# Reading a minibinder interface on thioredoxin

The target is a thioredoxin from the Terrabacteria group, one of a family of small proteins that reduce disulfide bonds.

Target sequence: MTDPEKSSATIEVSDASFSTEVLSSNKPVLVDFWATWCGPCKMVAPVLEEIATERADSLTVAKLDVDANPETARNFQVVSIPTMILFKDGEPVKRIVGAKGKAALLRELSDAVPNLG

Starting binder, 92 residues: EEEEEDEDDEELIRAYEEMVEELKKLKLEDFPNKKEFAKAALRIFAGDSDEKEFEEILKKDFKLYANSLLNSFVPNDEGFKKLLKEAFEELE

Backbone model:
Amino acid sequence: MTDPEKSSATIEVSDASFSTEVLSSNKPVLVDFWATWCGPCKMVAPVLEEIATERADSLTVAKLDVDANPETARNFQVVSIPTMILFKDGEPVKRIVGAKGKAALLRELSDAVPNLG
Amino acid sequence: EEEEEDEDDEELIRAYEEMVEELKKLKLEDFPNKKEFAKAALRIFAGDSDEKEFEEILKKDFKLYANSLLNSFVPNDEGFKKLLKEAFEELE
């Protein structure tokens, strides 16, 4: 039982794919910087899956593992995790530091992503 | 009785705050040296990571790991953050 797991709405991005999948995207992209050793990152992951599923028309949610992809974390000066950065038209427009719940995340994003709800 | 619309968010926040509370209970005098104090702090942040994964992180991404822990403190305890930072320098 795990239809959300099979149909995972988040995309995985890497140092190699970041420009194409995030910076060149026609939709806003919320990028979650995470690592397997980060307890709070694991707490927020299910929330991000819900948002990705429910708001797919308005937003792409991407996950970037900073252990495997240190270049992008460095380029955007991610010095602690979890950190989420919203990219719009190739530019970082919102930075959210720390674990947050669904309502708080949607509220943070609503002024930059219209029709987010 | 109560609606559960905010319980999951509050549970996540409470778990995060409990981790921070555990970190703040650490006292340097309870450890033989700063190195062991720093390891204890990092192990709390890692949660249930196994020892092999923990040791690899210490070698590969120590600075990000330490900064993630340091920035987990709400900005109201600069003395404790300084102590942790100094202890992390001993761990290298």
């Amino acid at each position: 039982m795990t239809d959300p797991e099979k149909s995972s709405a988040t995309i995985e991005v890497s140092d190699a794919s970041f420009s194409t999948e995030v910076l060149s995207s026609n939709k806003p992209v919320l990028v979650d910087f995470w690592a397997t050793w980060c307890g709070p990152c694991k707490m927020v992951a299910p929330v991000l899956e819900e948002i990705a599923t429910e708001r797919a028309d308005s937003l792409t949610v991407a996950k970037l593992d900073v252990d495997a992809n240190p270049e992008t974390a460095r380029n955007f000066q991610v010095v602690s995790i979890p950190t989420m950065i919203l990219f719009k038209d190739g530019e970082p427009v919102k930075r959210i530091v720390g674990a947050k719940g669904k309502a708080a995340l949607l509220r943070e994003l609503s002024d930059a992503v219209p029709n987010l709800g | 009785e109560e609606e559960e619309e905010d319980e999951d968010d509050e549970e996540l926040i409470r778990a995060y705050e409990e981790m921070v509370e555990e970190l703040k209970k650490l006292k340097l005098e309870d450890f033989p040296n700063k190195k062991e104090f720093a390891k204890a702090a990092l192990r709390i942040f890692a949660g249930d990571s196994d020892e092999k994964e923990f040791e690899e992180i210490l070698k590969k991404d120590f600075k990000l790991y330490a900064n993630s822990l340091l920035n987990s403190f709400v900005p109201n305890d600069e003395g404790f953050k300084k102590l942790l930072k100094e202890a992390f320098e001993e761990l290298e």

The site on the target spans the loop containing W37, the helical stretch from P40 to E50, loop residues V66, D67 and V78 to I81, and the region from V97 to A103.

All structures are models, and every rise or fall in binding is computed, with no measurement to confirm it. Each variant is built on and compared with the incumbent, the best design so far.

## 1. D9R and F45Q

Binder D9 touches target G101 and hydrogen-bonds to the backbone of K102, while binder F45 rests against target W37. What happens with arginine and glutamine in their places?

Prediction: The pair is computed to be unfavorable, and the model cannot place the binder reliably. Positive charge near target K102 or the loss of an aromatic partner for W37 could be responsible.

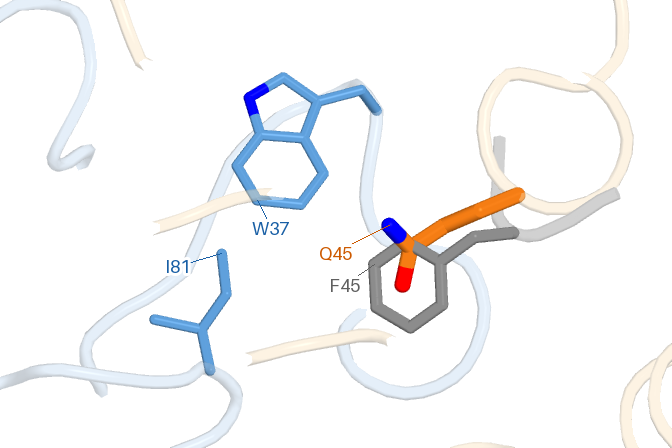
F45Q near target W37 and I81, with the old side chain gray, the new one orange and target residues blue. Only one of the repeated predictions is pictured each time, with dashes for its possible hydrogen bonds; the text follows the consensus of the predictions, so the two can differ.

## 2. I57A

Binder I57, in helix 3, lies against target W37. What does trimming it to alanine do?

Prediction: Affinity increases in the model, making this variant the incumbent. Alanine still touches target W37, and binder S49 gains a hydrogen bond to the target's T36 backbone. The smaller side chain may let the binder settle closer.

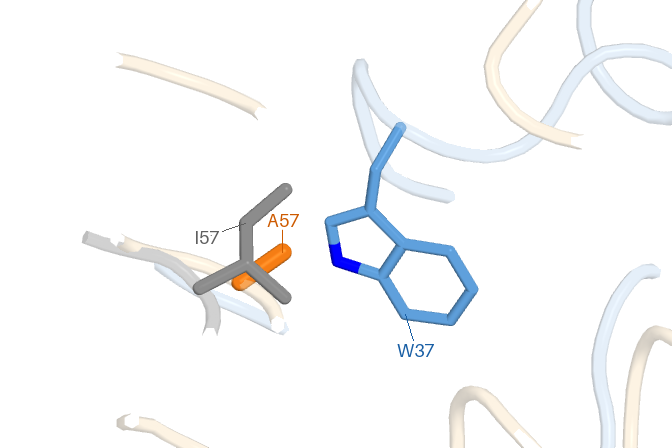
I57A beside target W37.

## 3. Y16E and S68I

Binder Y16 grazes target M43. Binder S68 contacts target W37, S80 and I81, hydrogen-bonding to the I81 backbone. How do glutamate and isoleucine compare?

Prediction: Computed affinity decreases sharply, and no dependable pose emerges. Isoleucine lacks serine's hydroxyl and glutamate brings charge to a nonpolar patch, so either could be costly.

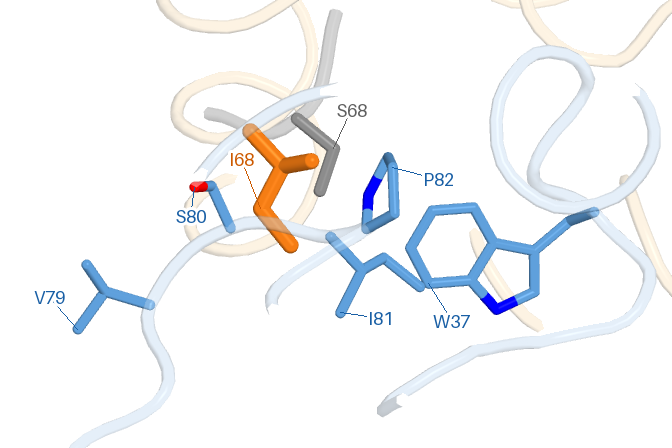
S68I, laid onto the earlier design's pose, near target W37 and V79 to P82.

## 4. L64Y and S68H

Binder L64 meets target W37, V79 and S80, a helical turn from binder S68 and its bond to target I81. What if both become rings?

Prediction: The combination is computed to be unfavorable, with the binder's position left uncertain. Crowding is plausible, though neither substitution is isolated.

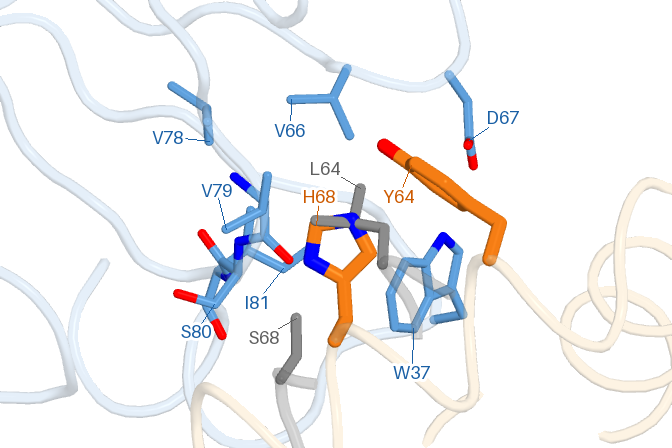
L64Y and S68H near target W37, V66, D67 and V78 to I81.

## 5. L12A and S68F

Binder L12 leans on target M43, and binder S68 bonds to the target's I81 backbone. What follows from shrinking the first and enlarging the second?

Prediction: Modelled affinity decreases greatly, again without a trustworthy pose. The three variants that replace S68 all lose ground, suggesting a need for a small hydrogen-bonding residue, but each carries a second substitution.

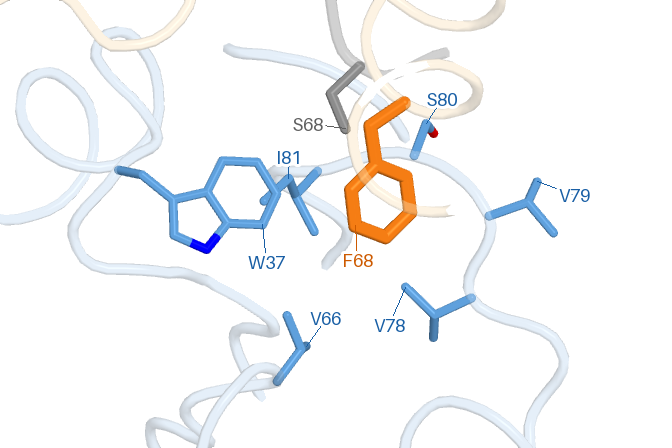
S68F near target W37, V66 and V78 to I81.

## 6. L64V

Binder L64 touches target W37, V79 and S80. How does valine, one carbon smaller, fare?

Prediction: This substitution is computed to be unfavorable. Valine keeps target W37 and V79 but misses S80, and binder S68 parts from target W37. A short, β-branched side chain probably fills this space less well and suits a helix less.

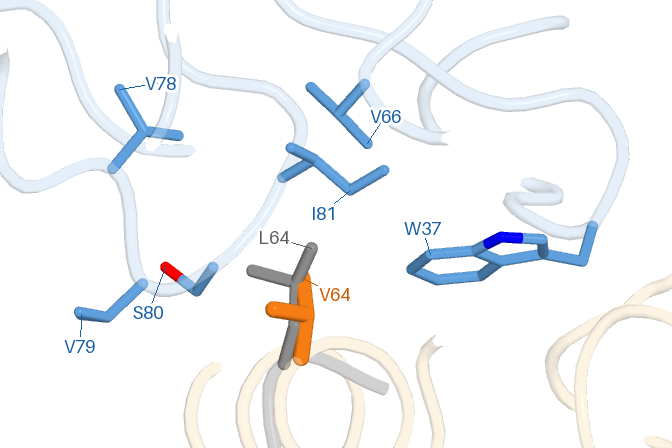
L64V near target W37, V66 and V78 to I81.

## 7. S49T

Binder S49, in a loop, hydrogen-bonds to target K42 and the T36 backbone. What does an added methyl group do?

Prediction: Computed affinity is essentially unchanged, so serine stays. Threonine keeps the bonds and also touches target W37. The shared hydroxyl may be what counts.

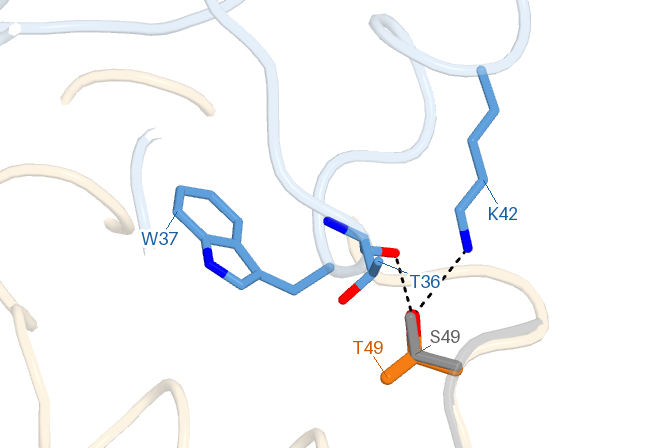
S49T near target T36, W37 and K42.

## 8. D8A and Y16M

In helix 1, binder D8 sits near the similarly charged target E50, and binder Y16 only brushes target M43. Which way do alanine and methionine move the design?

Prediction: Together they are computed to be favorable, and both enter the incumbent. Binder A8 contacts target P46 and V47, while binder M16 fits against target P40 and M43. Relieved repulsion and better nonpolar packing may both contribute.

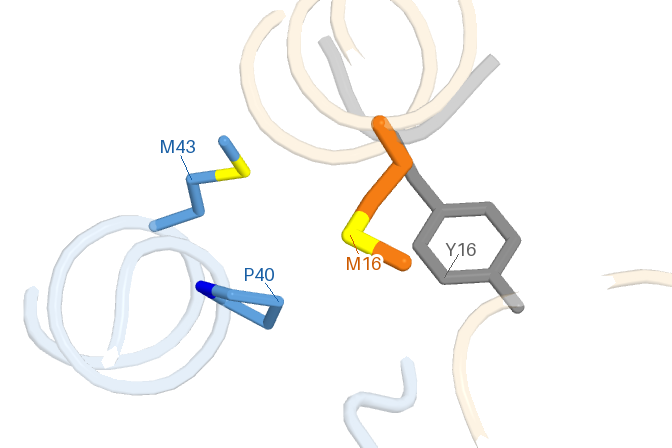
Y16M beside target P40 and M43.

## 9. A57I

Binder A57 touches target W37. Now that helix 1 has changed, what does restoring isoleucine do?

Prediction: Affinity decreases in the model. Isoleucine still meets target W37, and binder E5 gains a salt bridge to target K102. However, binder M19, A46 and K60 lose target M43, W37 and D67, respectively. As in variant 2, bulk here seems to hinder a close fit.

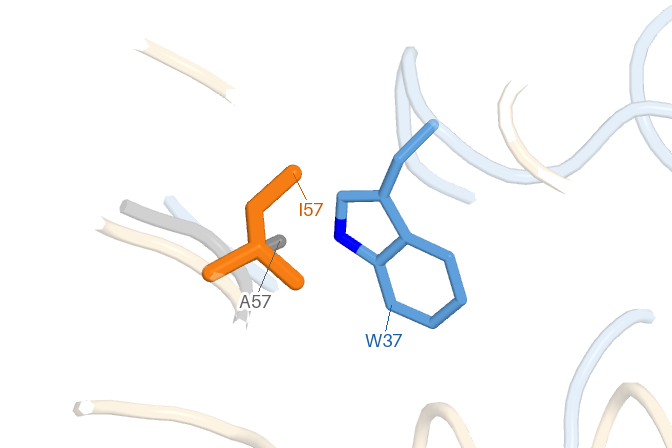
A57I beside target W37.

## 10. L12Q and L64Y

Binder L12 now contacts target M43, V44 and K100, and binder L64 contacts target W37, V79 and S80. What do glutamine and tyrosine bring?

Prediction: The pair is computed to be strongly unfavorable. Glutamine bonds to the target's K100 backbone but loses V44. Tyrosine adds target V66 and V78, bonding to the latter's backbone, while binder D61 approaches the like charge of target D67. The new bonds may not repay that repulsion or the burial of polar groups.

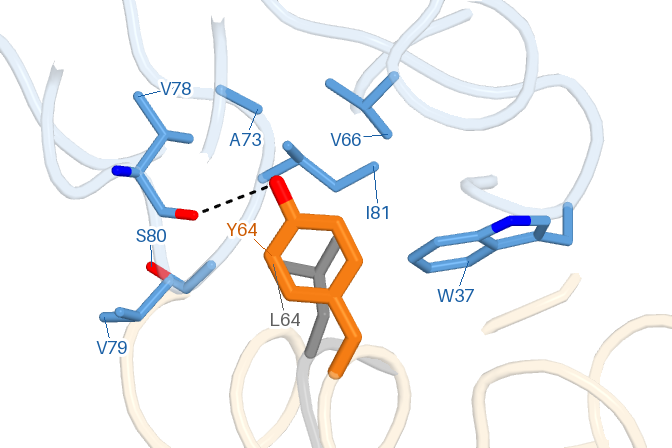
L64Y near target W37, V66, A73 and V78 to I81.

## 11. A8L and M19Q

Binder A8 rests on target P46 and V47, and binder M19 on target P40 and M43. What if the first grows and the second turns polar?

Prediction: Modelled affinity decreases. Both keep their partners and binder N71 gains contact with target S80, so the contacts do not explain the loss. Leucine may be too large, or glutamine too polar.

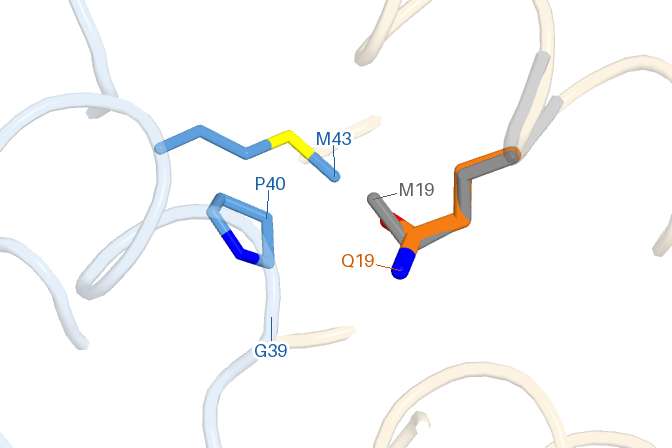
M19Q near target G39, P40 and M43.

## 12. S72K

Binder S72 makes only glancing contact with target P40. What happens when it becomes lysine?

Prediction: A large decrease in affinity is computed. Lysine reaches target V97, binder N71 and F73 gain contacts with target S80 and P40, and binder L12 loses target V44. A long, charged side chain may fit poorly here and shift the binder.

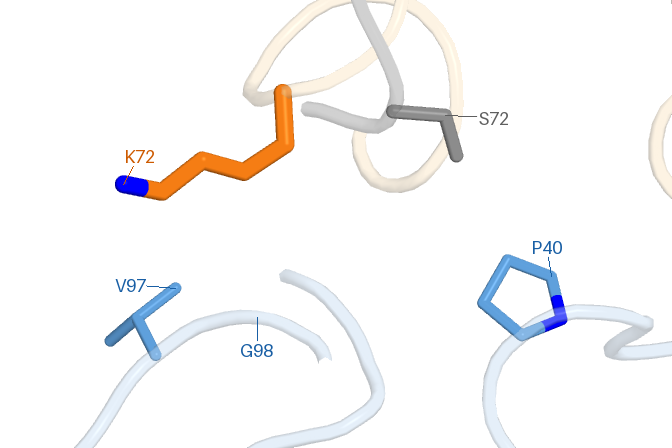
S72K near target P40, V97 and G98.

## 13. L64M and Y65M

Binder L64 contacts target W37, V79 and S80, and binder Y65 also flanks target W37. How do two methionines compare?

Prediction: Computed affinity increases, and both substitutions are carried forward. Each methionine touches target W37, and binder M64 keeps target V79 while trading S80 for I81. Flexible nonpolar chains may mold better to this surface, though the credit cannot be divided. The gain comes even though binder S68 leaves target W37 and binder D61 nears target D67, so those shifts alone are unlikely to explain variants 6 and 10.

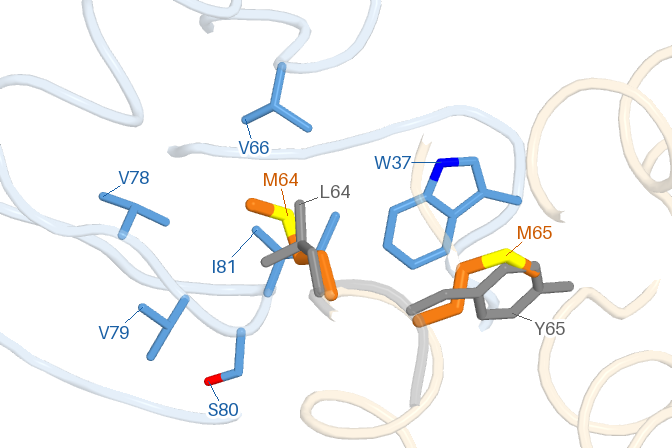
L64M and Y65M near target W37, V66 and V78 to I81.

## 14. D9E and A15K

Binder D9 touches target G101 and K102, bonding to the K102 backbone, and binder A15 touches target M43. What does lengthening both do?

Prediction: The pair is computed to be neutral and is not kept. Glutamate adds a bond to the target's A103 backbone, and lysine still meets target M43, perhaps through its hydrocarbon stem.

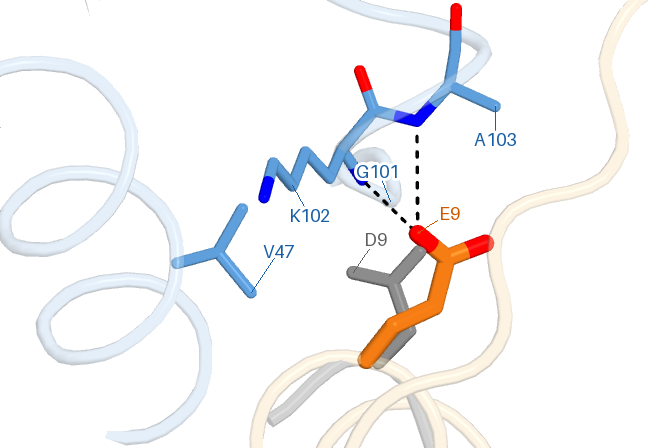
D9E near target V47 and G101 to A103.

## 15. N71E and S72N

Binder N71 hydrogen-bonds to target S80, and binder S72 skims target P40. How do glutamate and asparagine fare?

Prediction: Modelled affinity holds about level, and the incumbent stays. Glutamate gives up the bond but touches target S80 and V97. Asparagine contacts target P40 and bonds to the I81 backbone. Gains and losses may cancel.

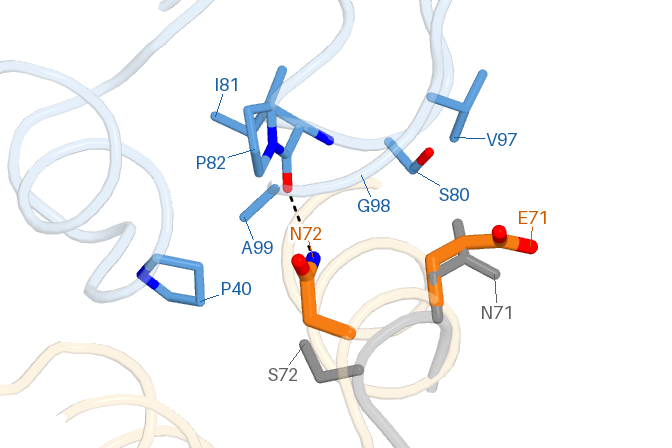
N71E and S72N near target P40, S80 to P82 and V97 to A99.

## 16. L12F

Binder L12 sits against target M43, V44, V47 and K100. What does an aromatic ring do here?

Prediction: Little change in affinity is computed, so leucine remains. Phenylalanine trades target V47 for A99 and G101, and binder A46 loses target W37. Either large hydrophobic residue seems to serve.

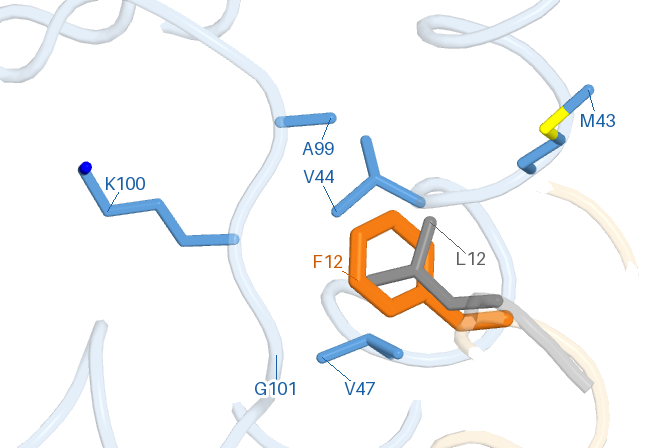
L12F near target M43, V44, V47 and A99 to G101.

## 17. D9E and N71E

Binder D9 bonds to the target's K102 backbone, and binder N71 to target S80. What if both become glutamate?

Prediction: This pair is computed to be neutral and is not adopted. Binder E9 again adds a bond to the target's A103 backbone, while binder E71 leaves target S80 for V97. The exchange may be roughly even.

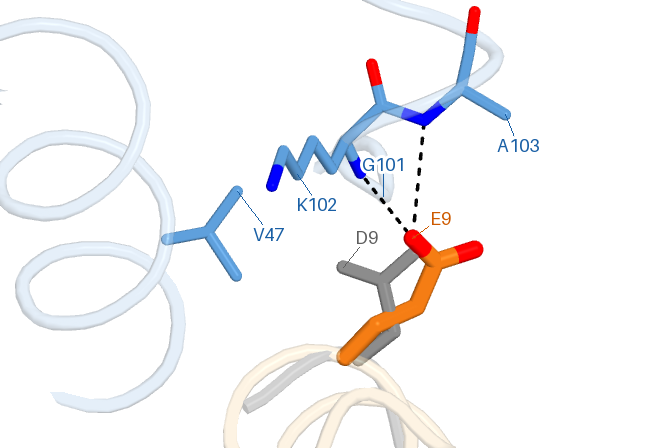
D9E near target V47 and G101 to A103.

## What this target wants from a binder

The best design is variant 13, carrying D8A, Y16M, I57A, L64M and Y65M. Its interface is modelled with confidence, and its predicted affinity is far above that of the start.

Final sequence: EEEEEDEADEELIRAMEEMVEELKKLKLEDFPNKKEFAKAALRIFAGDSDEKEFEEALKKDFKMMANSLLNSFVPNDEGFKKLLKEAFEELE

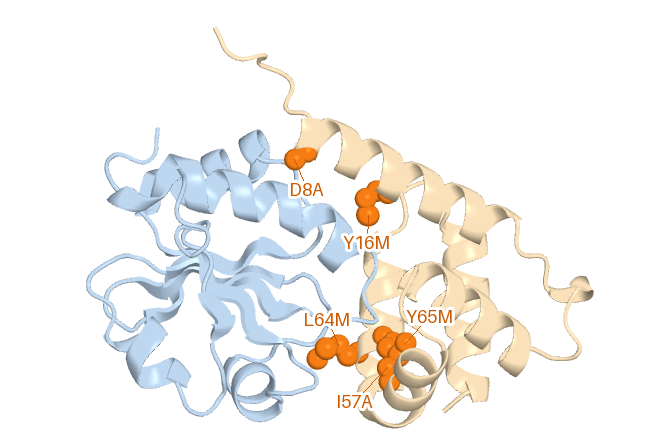
The final complex, with the target pale blue, the binder pale orange and side chains that differ from the start as orange spheres.

The predictions favor a nonpolar collar around target W37, including binder F45, a small alanine at 57 and flexible methionines at 64 and 65. Along the target helix from P40 to V47, they favor alanine at binder position 8, leucine or phenylalanine at 12, and methionines at 16 and 19.

Polar contacts complete the modelled interface: an acidic residue at binder position 9 for the target's K102 backbone, and serine at 68 for its I81 backbone. Binder positions 15, 49 and 71 appear to tolerate the replacements tried.

The clearest things to avoid in the binder, each tested alone, are isoleucine at 57, valine at 64 and lysine at 72. Paired substitutions also caution, less firmly, against bulk at 68, tyrosine at 64, arginine at 9, and polar residues at 12, 16, 19 and 45. Throughout, the predictions appear to reward a close, chemically matched fit more than added contacts.